Student: The target here is a DUF6292 family protein from Streptomyces, possibly just one domain of it. Target: MTELPHDAYMSLVRDELESVGVAPRQWWTEAGDVLEAVLEFARDSVSGDAWPQGVYLGWDQDRGWALYEPGGGGLADESPLGRTVGGYAHPREVALICAHQLRHGTEPEPGPVGALPPWDGGDAVFEAVTSWAAQL
Student: The binder is an antibody Fv, a VH paired with a VL, each numbered straight along its own chain. Starting design: VH: QVQLQESGPGLVKPSETLSLTCSISGVNIFFHKLSWIRQSPGKGLEWIGYISSFGRINYNPSLKSRLTISVDTSKNQFSLKITSVTAADTAVYYCASRLMSSSEYSEYWGQGTPVTVSS VL: EIVLTQSPATLSVSPGGRASLSCRASQSVKDFLSWYQQKPGQAPRLVIYGASNRATDISPRFSGSRSGTDFNLTISRMQSGDFAVYFCQQSLRTPYTFGQGTKLEIK

The predicted pose of the binder on its target:
């Protein structure tokens, strides 16, 4: 099966989510007009007060990271992941901010992320994604 | 057990709007890529468009200006509208659902609903 | 738009025989190629995805393969339920496109 250019990055984020206690129940990557990924959490990992309809961590190559709450009669409602999380942010930064927001919602804002282990793969993922997207 | 069923009028007059609904049972459609496909003797199988679980919509460019795809997650339904129809829109219309999961690759189709565009 | 050309248009095979169907893409679709089976009056049914992976509940008698932009579906030990029309589909780039079909009929 063909590996997508964001698969390795999504696997790192999934592993970091597990390490901070919010392992996804399922996750997947997809190609289409844009590259996408979804990470689904067990309901007991998510605050029902903050997210009454549940919530999912999503990524696509255009929008980057966001949280999505399924709507009652329409499309999912999008909430930003933190204020400064880039689309190729350090996987542990993504996981820590996500874990905070699963528990508390978008307010209060998470505090600053502390020191992170070395990881400099963001540029490589960006190059792989943009090179794949340039193919016709 | 997953089942998809198309519904809507089988006959539509030219210049009017074709409206179809796909009802899905057995799963929550939020995690599915939801597609409309049609089949006619002249054009064979033609992909119309899809909506992703997060609401990203992609339309076939040849039809895009006349298409609307929408979802109602509370009813586990998604819909297709094609405006200003002509005889070229006569086809059997299918809805399909692909489960988006790292542990399974499953795809389900409705039985299809014939639509004729005729005066 | 990526064009998928299937050959032959019709293939006659005796029951118990072996069928090989071809799909050629006009440009690279990598492994994003699916095969569908359609019987009269029915919707298409997914048989192969990702060029070579069998869909759920598909007999190991079905196999798919890729060489560059050329894809094959092979059905061994043909049974009565295997005689149908087969379509390939690419899902690398929108608009997603289908081949025109190969009718697999009893010889």
């Amino acid at each position: 099966m063909t590996e997508l250019p964001h698969d390795a990055y999504m696997s790192l984020v999934r592993d970091e989510l597990e390490s901070v206690g919010v392992a996804p129940r399922q996750w997947w990557t997809e190609a289409g007009d844009v590259l996408e990924a979804v990470l689904e959490f067990a309901r007991d990992s998510v605050s029902g007060d903050a997210w009454p309809q549940g919530v999912y961590l999503g990524w696509d190559q255009d929008r980057g990271w966001a949280l999505y709450e399924p709507g009652g009669g329409g499309l999912a409602d999008e909430s930003p992941l933190g204020r400064t999380v880039g689309g190729y942010a350090h996987p542990r930064e993504v996981a820590l901010i996500c874990a905070h927001q699963l528990r508390h919602g978008t307010e209060p804002e998470p505090g600053p992320v502390g020191a992170l282990p070395p990881w400099d793969g963001g540029d490589a993922v960006f190059e792989a994604v943009t090179s794949w997207a340039a193919q016709l | 057990q997953v089942q998809l069923q198309e519904s809507g009028p089988g006959l539509v007059k030219p210049s009017e709007t074709l409206s179809l609904t796909c009802s899905i049972s057995g799963v929550n459609i939020f995690f599915h890529k939801l597609s409309w496909i049609r089949q006619s003797p002249g054009k064979g199988l033609e992909w119309i468009g899809y909506i992703s679980s997060f609401g990203r919509i992609n339309y076939n460019p040849s039809l895009k200006s006349r298409l609307t795809i929408s979802v109602d997650t509370s009813k586990n339904q998604f819909s297709l509208k094609i405006t200003s129809v002509t005889a070229a829109d006569t086809a059997v219309y299918y809805c399909a659902s692909r489960l988006m999961s790292s542990s399974e690759y499953s795809e389900y189709w409705g039985q299809g609903t014939p639509v004729t565009v005729s005066s | 738009e990526i064009v998928l050309t299937q050959s032959p248009a019709t293939l006659s095979v005796s029951p118990g025989g072996r069928a090989s169907l071809s799909c050629r893409a006009s440009q690279s679709v990598k492994d994003f190629l699916s095969w569908y089976q359609q019987k009269p009056g029915q919707a298409p049914r997914l048989v192969i995805y990702g060029a070579s992976n069998r869909a759920t509940d598909i007999s190991p008698r079905f196999s798919g393969s890729r060489s560059g932009t050329d894809f094959n579906l092979t059905i061994s030990r043909m049974q009565s339920g295997d005689f149908a029309v087969y379509f390939c589909q690419q899902s690398l780039r929108t608009p997603y496109t289908f081949g025109q079909g190969t009718k697999l009929e009893i010889k």
Student: How does it sit?

Tutor: VH covers most of the site. F30 and F54 rest on a greasy patch that includes the target's Y56, while K33 and R98 pair with the target's E30, and R56 with its D60 and D62. VL holds the edge, where K30 and L92 meet the target's W132 and F32 meets L4 and A31. All of this, structures and binding outcomes alike, is computed; nothing has been measured in a laboratory.

Student: Take a design with VH S102Y + VL K30P + VL D31N + VL Y49D. What do the old residues touch?

Tutor: In CDR-H3, S102 only grazes the target's W27. In CDR-L1, K30 packs against W132 and hydrogen-bonds Q135, and D31 hydrogen-bonds T2. Framework Y49 covers M1. Predicted binding is unchanged, so the reference stays. Y102 still only grazes W27, N31 lightly meets M1, and P30 and D49 have no lasting contact. VH K33 also loses E30, but VH N58 gains a hydrogen bond to the backbone of D33. Perhaps gains offset losses; four swaps at once can't be separated.

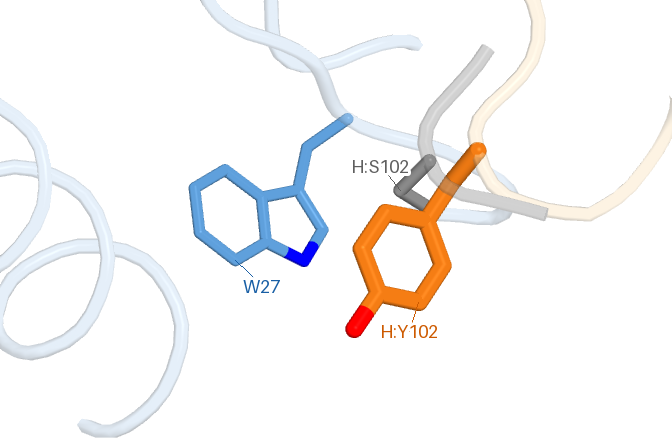
Close-up of VH S102Y beside the target's W27, with the old side chain in gray, the new one in orange and target residues in blue. Here and below, any dashes link polar atoms that lie close in one sampled model; the text follows the consensus of the predictions, so the two can differ.

Student: Next, VH F30→N alone, in CDR-H1?

Tutor: F30 packs on the target's Y56, P70 and A76. The swap scores far below the reference, which stays. The model finds no dependable placement for N30, so there are no new contacts to read. A likely reason is that small, polar asparagine can't replace a large aromatic ring on a greasy patch.

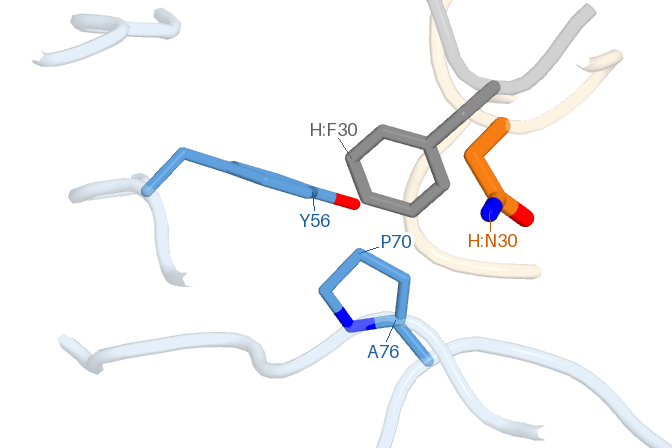
Close-up of VH F30N with the target's Y56, P70 and A76.

Student: And VL Y49→W, at the framework position that covers M1?

Tutor: Predicted binding is unchanged, and the reference is kept. W49 still packs on the target's M1, and VH T73 picks up contact with L75. One large aromatic probably does the other's job here.

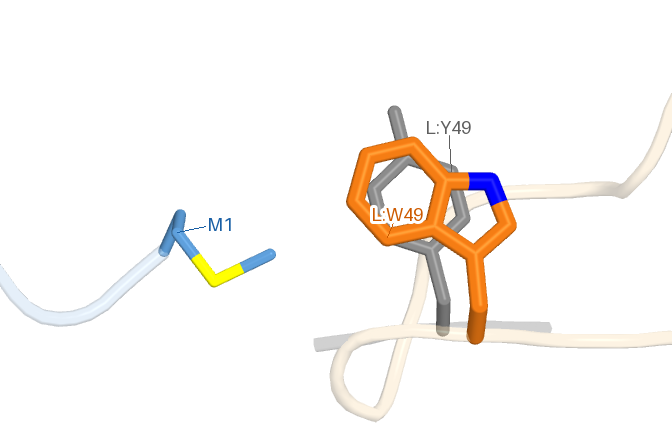
Close-up of VL Y49W with the target's M1.

Student: Now VH F30K + VH S52R + VH N58S + VL L92E.

Tutor: F30 has its greasy patch. In CDR-H2, S52 brushes the target's E36 and N58 packs on D33; in CDR-L3, L92 packs on W132. This design scores far below the reference, so none of it carries forward. No new contacts can be trusted. Losing F30 is probably part of the cost, since F30N alone is also predicted to hurt, but the other three can't be judged.

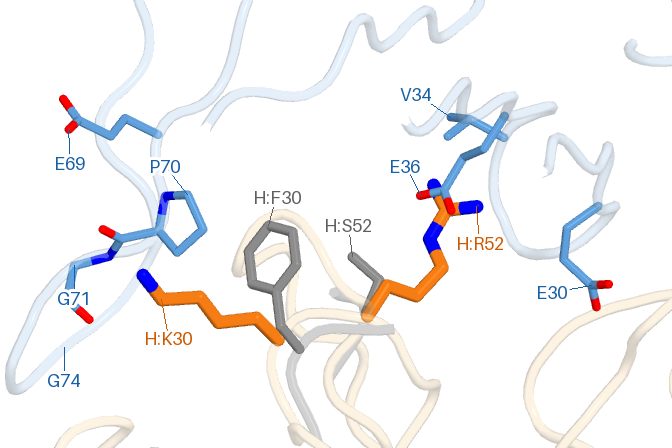
Close-up of VH F30K and S52R, laid onto the earlier pose, near target residues including E36, E69 and P70.

Student: What about VH S102N + VL K30S?

Tutor: S102 grazes W27, and K30 has its W132 packing and Q135 hydrogen bond. Predicted binding is strongly reduced; the reference stands. With no reliable pose, the contacts don't say which swap is responsible. Serine is too short to reach as lysine does, which may matter.

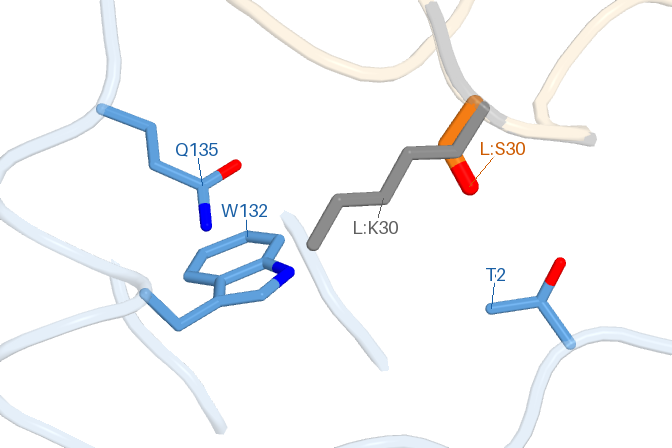
Close-up of VL K30S, laid onto the earlier pose, with the target's T2, W132 and Q135.

Student: Then VL K30→D by itself?

Tutor: The same W132 and Q135 contacts are at stake, and the design falls far below the reference, which remains. D30 has no dependable placement. Aspartate is shorter and reverses the charge. The charge may weigh more, because P30 also lost these contacts, yet its group held level.

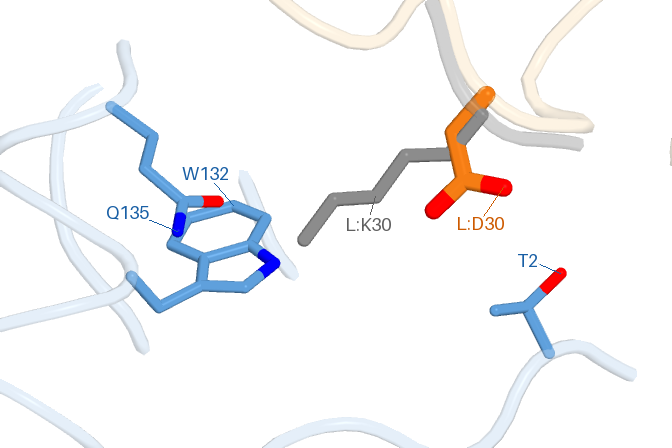
Close-up of VL K30D with the target's T2, W132 and Q135.

Student: VH F31Y + VL L92E?

Tutor: F31, in CDR-H1, packs on the target's E40 and Y56; L92 packs on W132. Predicted binding drops sharply and the reference is unchanged. Neither new residue is placed reliably. Trading greasy leucine for a charged glutamate beside a tryptophan looks unfavorable, but this pair doesn't isolate it.

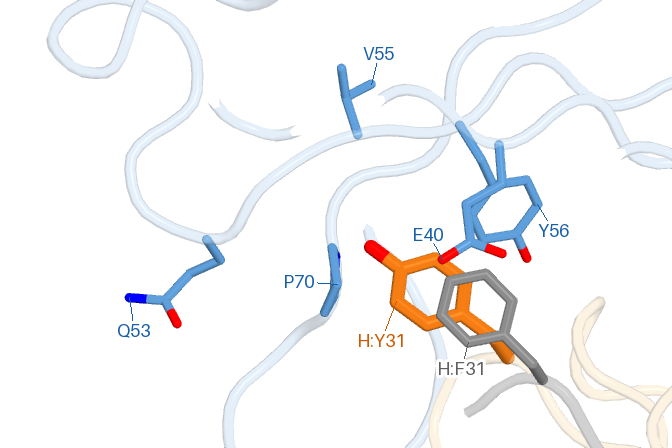
Close-up of VH F31Y with target residues including E40, Y56 and P70.

Student: VH S52D + VH S101D?

Tutor: S52 brushes E36, and S101, in CDR-H3, brushes Q26, W27 and W28. The pair scores far below the reference, so both serines stay. No new contacts are dependable. D52 would bring a negative charge towards the target's own acidic E36, a plausible problem, though S101D could equally be to blame.

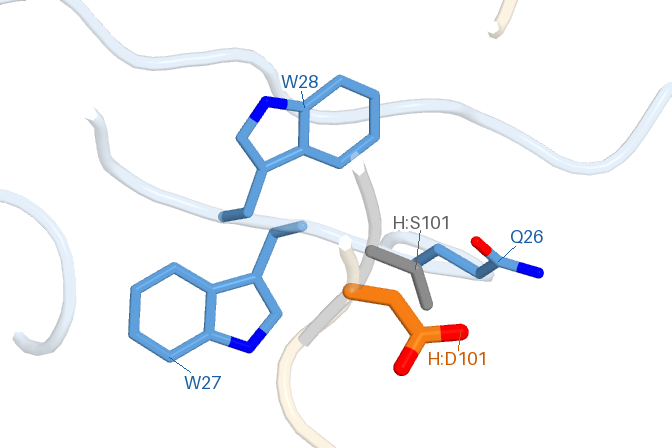
Close-up of VH S101D with the target's Q26, W27 and W28.

Student: VH R56S + VL K30Y + VL Y49F + VL R93Q?

Tutor: R56, in CDR-H2, makes salt bridges with D60 and D62 and packs on V34, despite R63's like charge nearby. K30 and Y49 have the contacts already described, and R93, in CDR-L3, hydrogen-bonds the backbone of Q135. Predicted binding is far lower, and the reference holds. Nothing new is placed reliably. Serine can't form R56's salt bridges, which may be one cost among four untested alone.

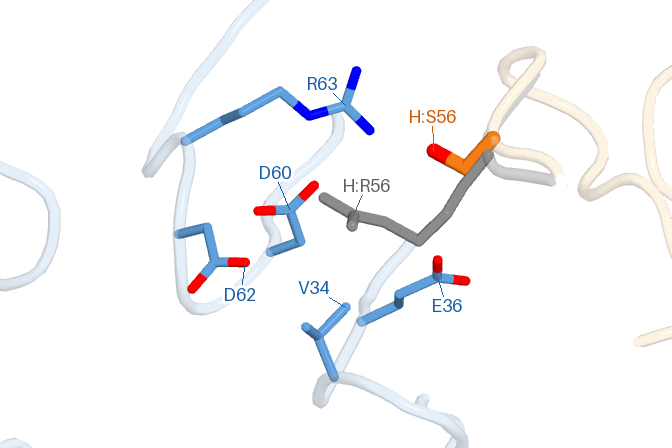
Close-up of VH R56S, laid onto the earlier pose, with target residues including V34, D60 and D62.

Student: VH S53→L, also in CDR-H2?

Tutor: S53 only skims the target's W28 and V38. With leucine, predicted binding is improved, and L53 joins the reference. It now packs on both residues. VL K30 trades its Q135 hydrogen bond for packing on T2, so the gain isn't free. The likely reason is a larger greasy side chain against greasy neighbors.

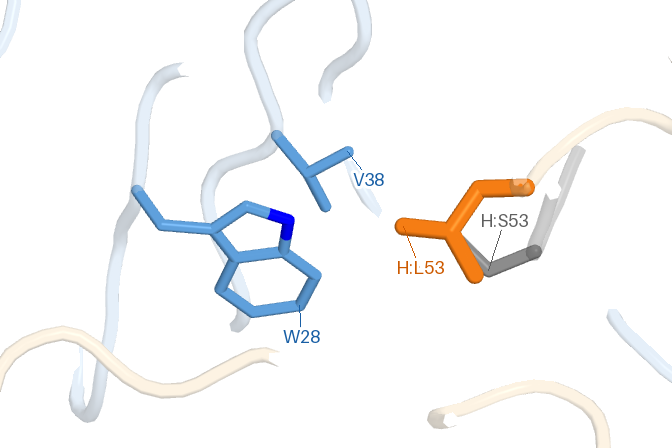
Close-up of VH S53L with the target's W28 and V38.

Student: On this new reference, VH S102→Y alone?

Tutor: S102 now hydrogen-bonds the backbone of W27. The swap scores far below the reference, so S102 stays. Y102 has no dependable placement. Bulk may be the trouble, but the same swap sat in a group that held level on the starting design, and the contacts don't explain the difference.

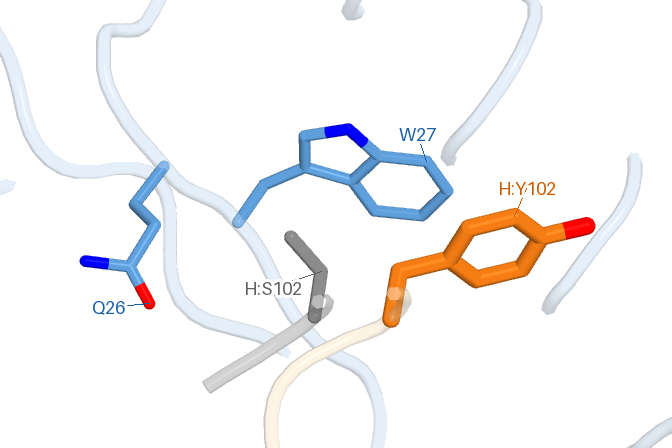
Close-up of VH S102Y, laid onto the earlier pose, with the target's Q26 and W27.

Student: VH F31K + VL R93K?

Tutor: F31 packs on Y56; R93 hydrogen-bonds the backbone of Q135 and packs on L136. Predicted binding is improved, and both swaps enter the reference. K31 forms a salt bridge with the target's E40, though R25's like charge is close. K93 merely skims L136. The new salt bridge is the likelier help, but the pair doesn't prove it.

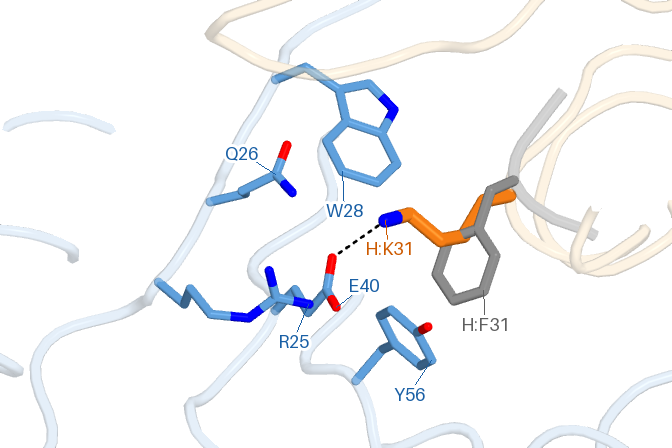
Close-up of VH F31K with target residues including R25, E40 and Y56.

Student: VH S102→T?

Tutor: S102 packs on W27, and so does T102. Predicted binding is unchanged, so the reference keeps serine. F30 gains contact with L75 without a visible benefit. The two side chains are both small and polar, which probably explains the tie.

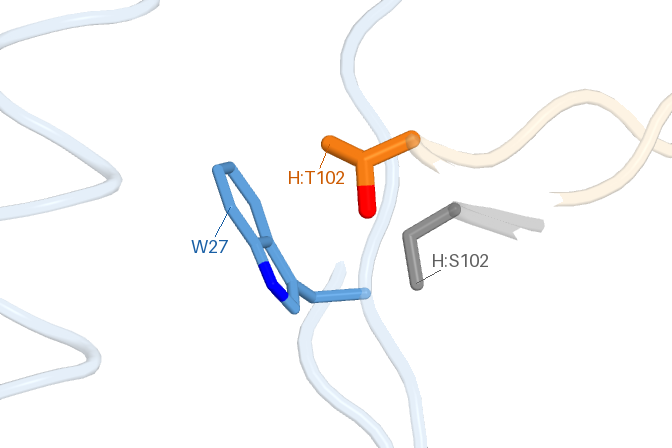
Close-up of VH S102T with the target's W27, the old binder laid onto the new pose.

Student: VL K93→R, which restores the starting residue?

Tutor: K93 only skims L136. The design scores above the reference and replaces it. R93 hydrogen-bonds Q135 and the backbone of W132, and packs on W132, Q135 and L136. Elsewhere, VL D31 loses its hydrogen bond to T2. Both side chains are positive, so arginine's larger, more versatile head group is the likely advantage. This also suggests K31, not K93, carried the earlier gain.

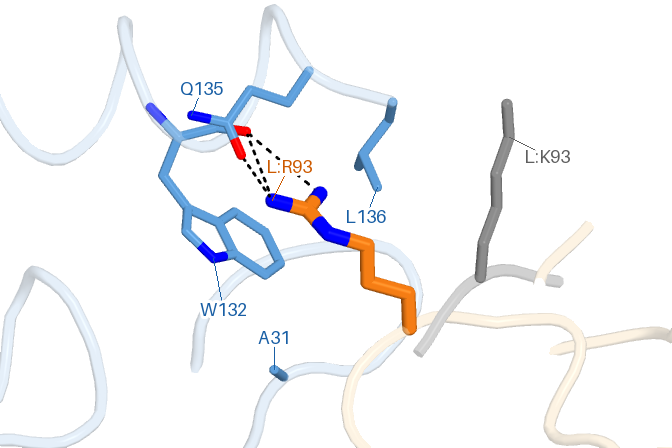
Close-up of VL K93R with the target's A31, W132, Q135 and L136.

Student: VH S52N + VH N58K + VH S102N + VL K30L?

Tutor: S52 hydrogen-bonds E36. N58 packs on D33 and hydrogen-bonds its backbone. S102 packs on W27 and hydrogen-bonds its backbone, and K30 hydrogen-bonds the backbone of E3. Predicted binding is improved, so all four are carried forward. N52 and N102 keep their predecessors' contacts, K58 adds a salt bridge with D33, and L30 packs on W132. VL R93 gives up its W132 contacts. The salt bridge may help most, but no single swap earns the credit.

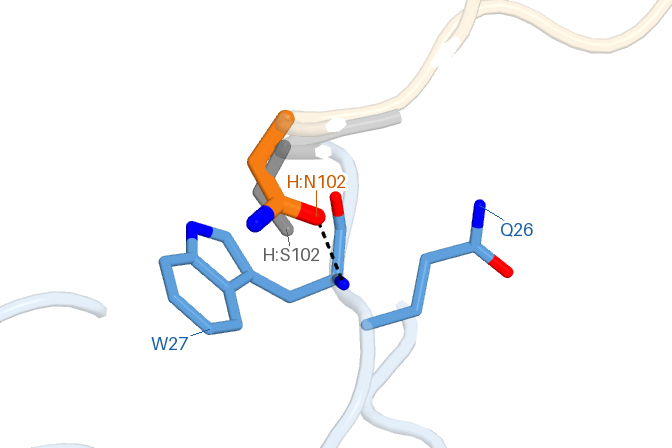
Close-up of VH S102N with the target's Q26 and W27.

Student: VH K31D + VH K33D?

Tutor: K31 pairs with E40, hydrogen-bonds Q26 and packs on W28 and Y56; K33 pairs with E30. The double swap scores far below the reference, which keeps both lysines. No new contacts are reliable. Aspartates would probably be repelled by the acids the lysines pair with, though the two positions aren't separated.

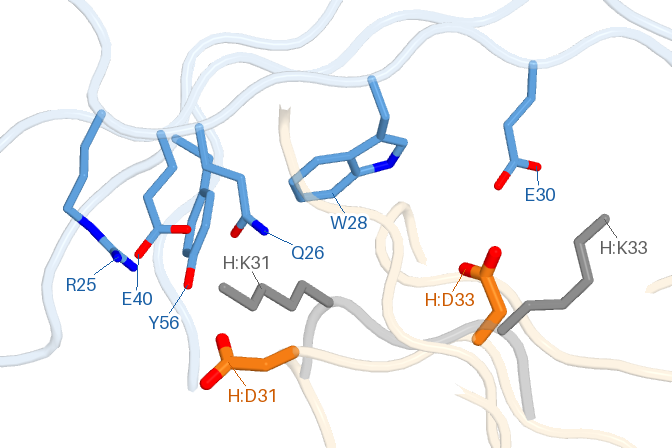
Close-up of VH K31D and K33D, laid onto the earlier pose, with target residues including E30, E40 and Y56.

Student: So which design comes out on top?

Tutor: The reference carrying VH F31K + S52N + S53L + N58K + S102N and VL K30L, which is predicted to bind far better than the starting design. Best design: VH: QVQLQESGPGLVKPSETLSLTCSISGVNIFKHKLSWIRQSPGKGLEWIGYINLFGRIKYNPSLKSRLTISVDTSKNQFSLKITSVTAADTAVYYCASRLMSNSEYSEYWGQGTPVTVSS VL: EIVLTQSPATLSVSPGGRASLSCRASQSVLDFLSWYQQKPGQAPRLVIYGASNRATDISPRFSGSRSGTDFNLTISRMQSGDFAVYFCQQSLRTPYTFGQGTKLEIK

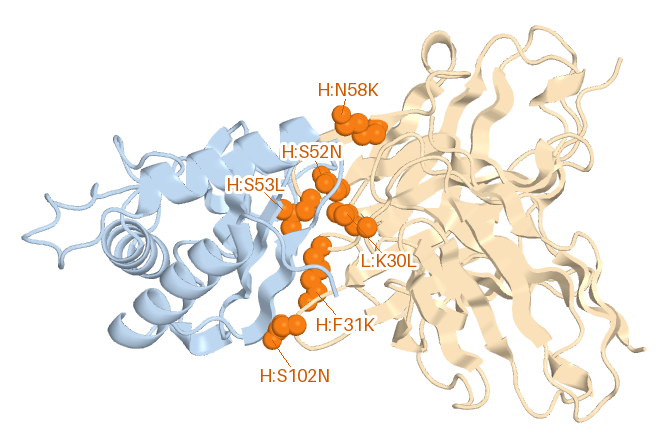
The whole complex, with the target in pale blue, the binder in pale orange and the side chains that differ from the start as orange spheres.

Student: What does this target want from a binder?

Tutor: The predictions favor greasy side chains in the middle of VH. Keep F30 on Y56, P70 and A76, and put leucine at 53 near V38. F54 packs there too, though no swap tested it. Around that patch they favor positive charge facing the target's acids: K31 for E40, K33 for E30, R56 for D60 and E36, and probably K58 for D33. Avoid acids here: D31 + D33 fared badly together, as did a pair containing D52 near E36.

At VH 102, beside W27, serine and threonine tie and asparagine fits the best design, while tyrosine is risky. On VL, arginine beats lysine at 93. L92 suits W132, and both groups with glutamate there did badly. At VL 30, avoid aspartate; leucine works within the best design, but its own effect is unknown. VL 49 tolerates tryptophan for tyrosine, so it seems a poor place to seek gains.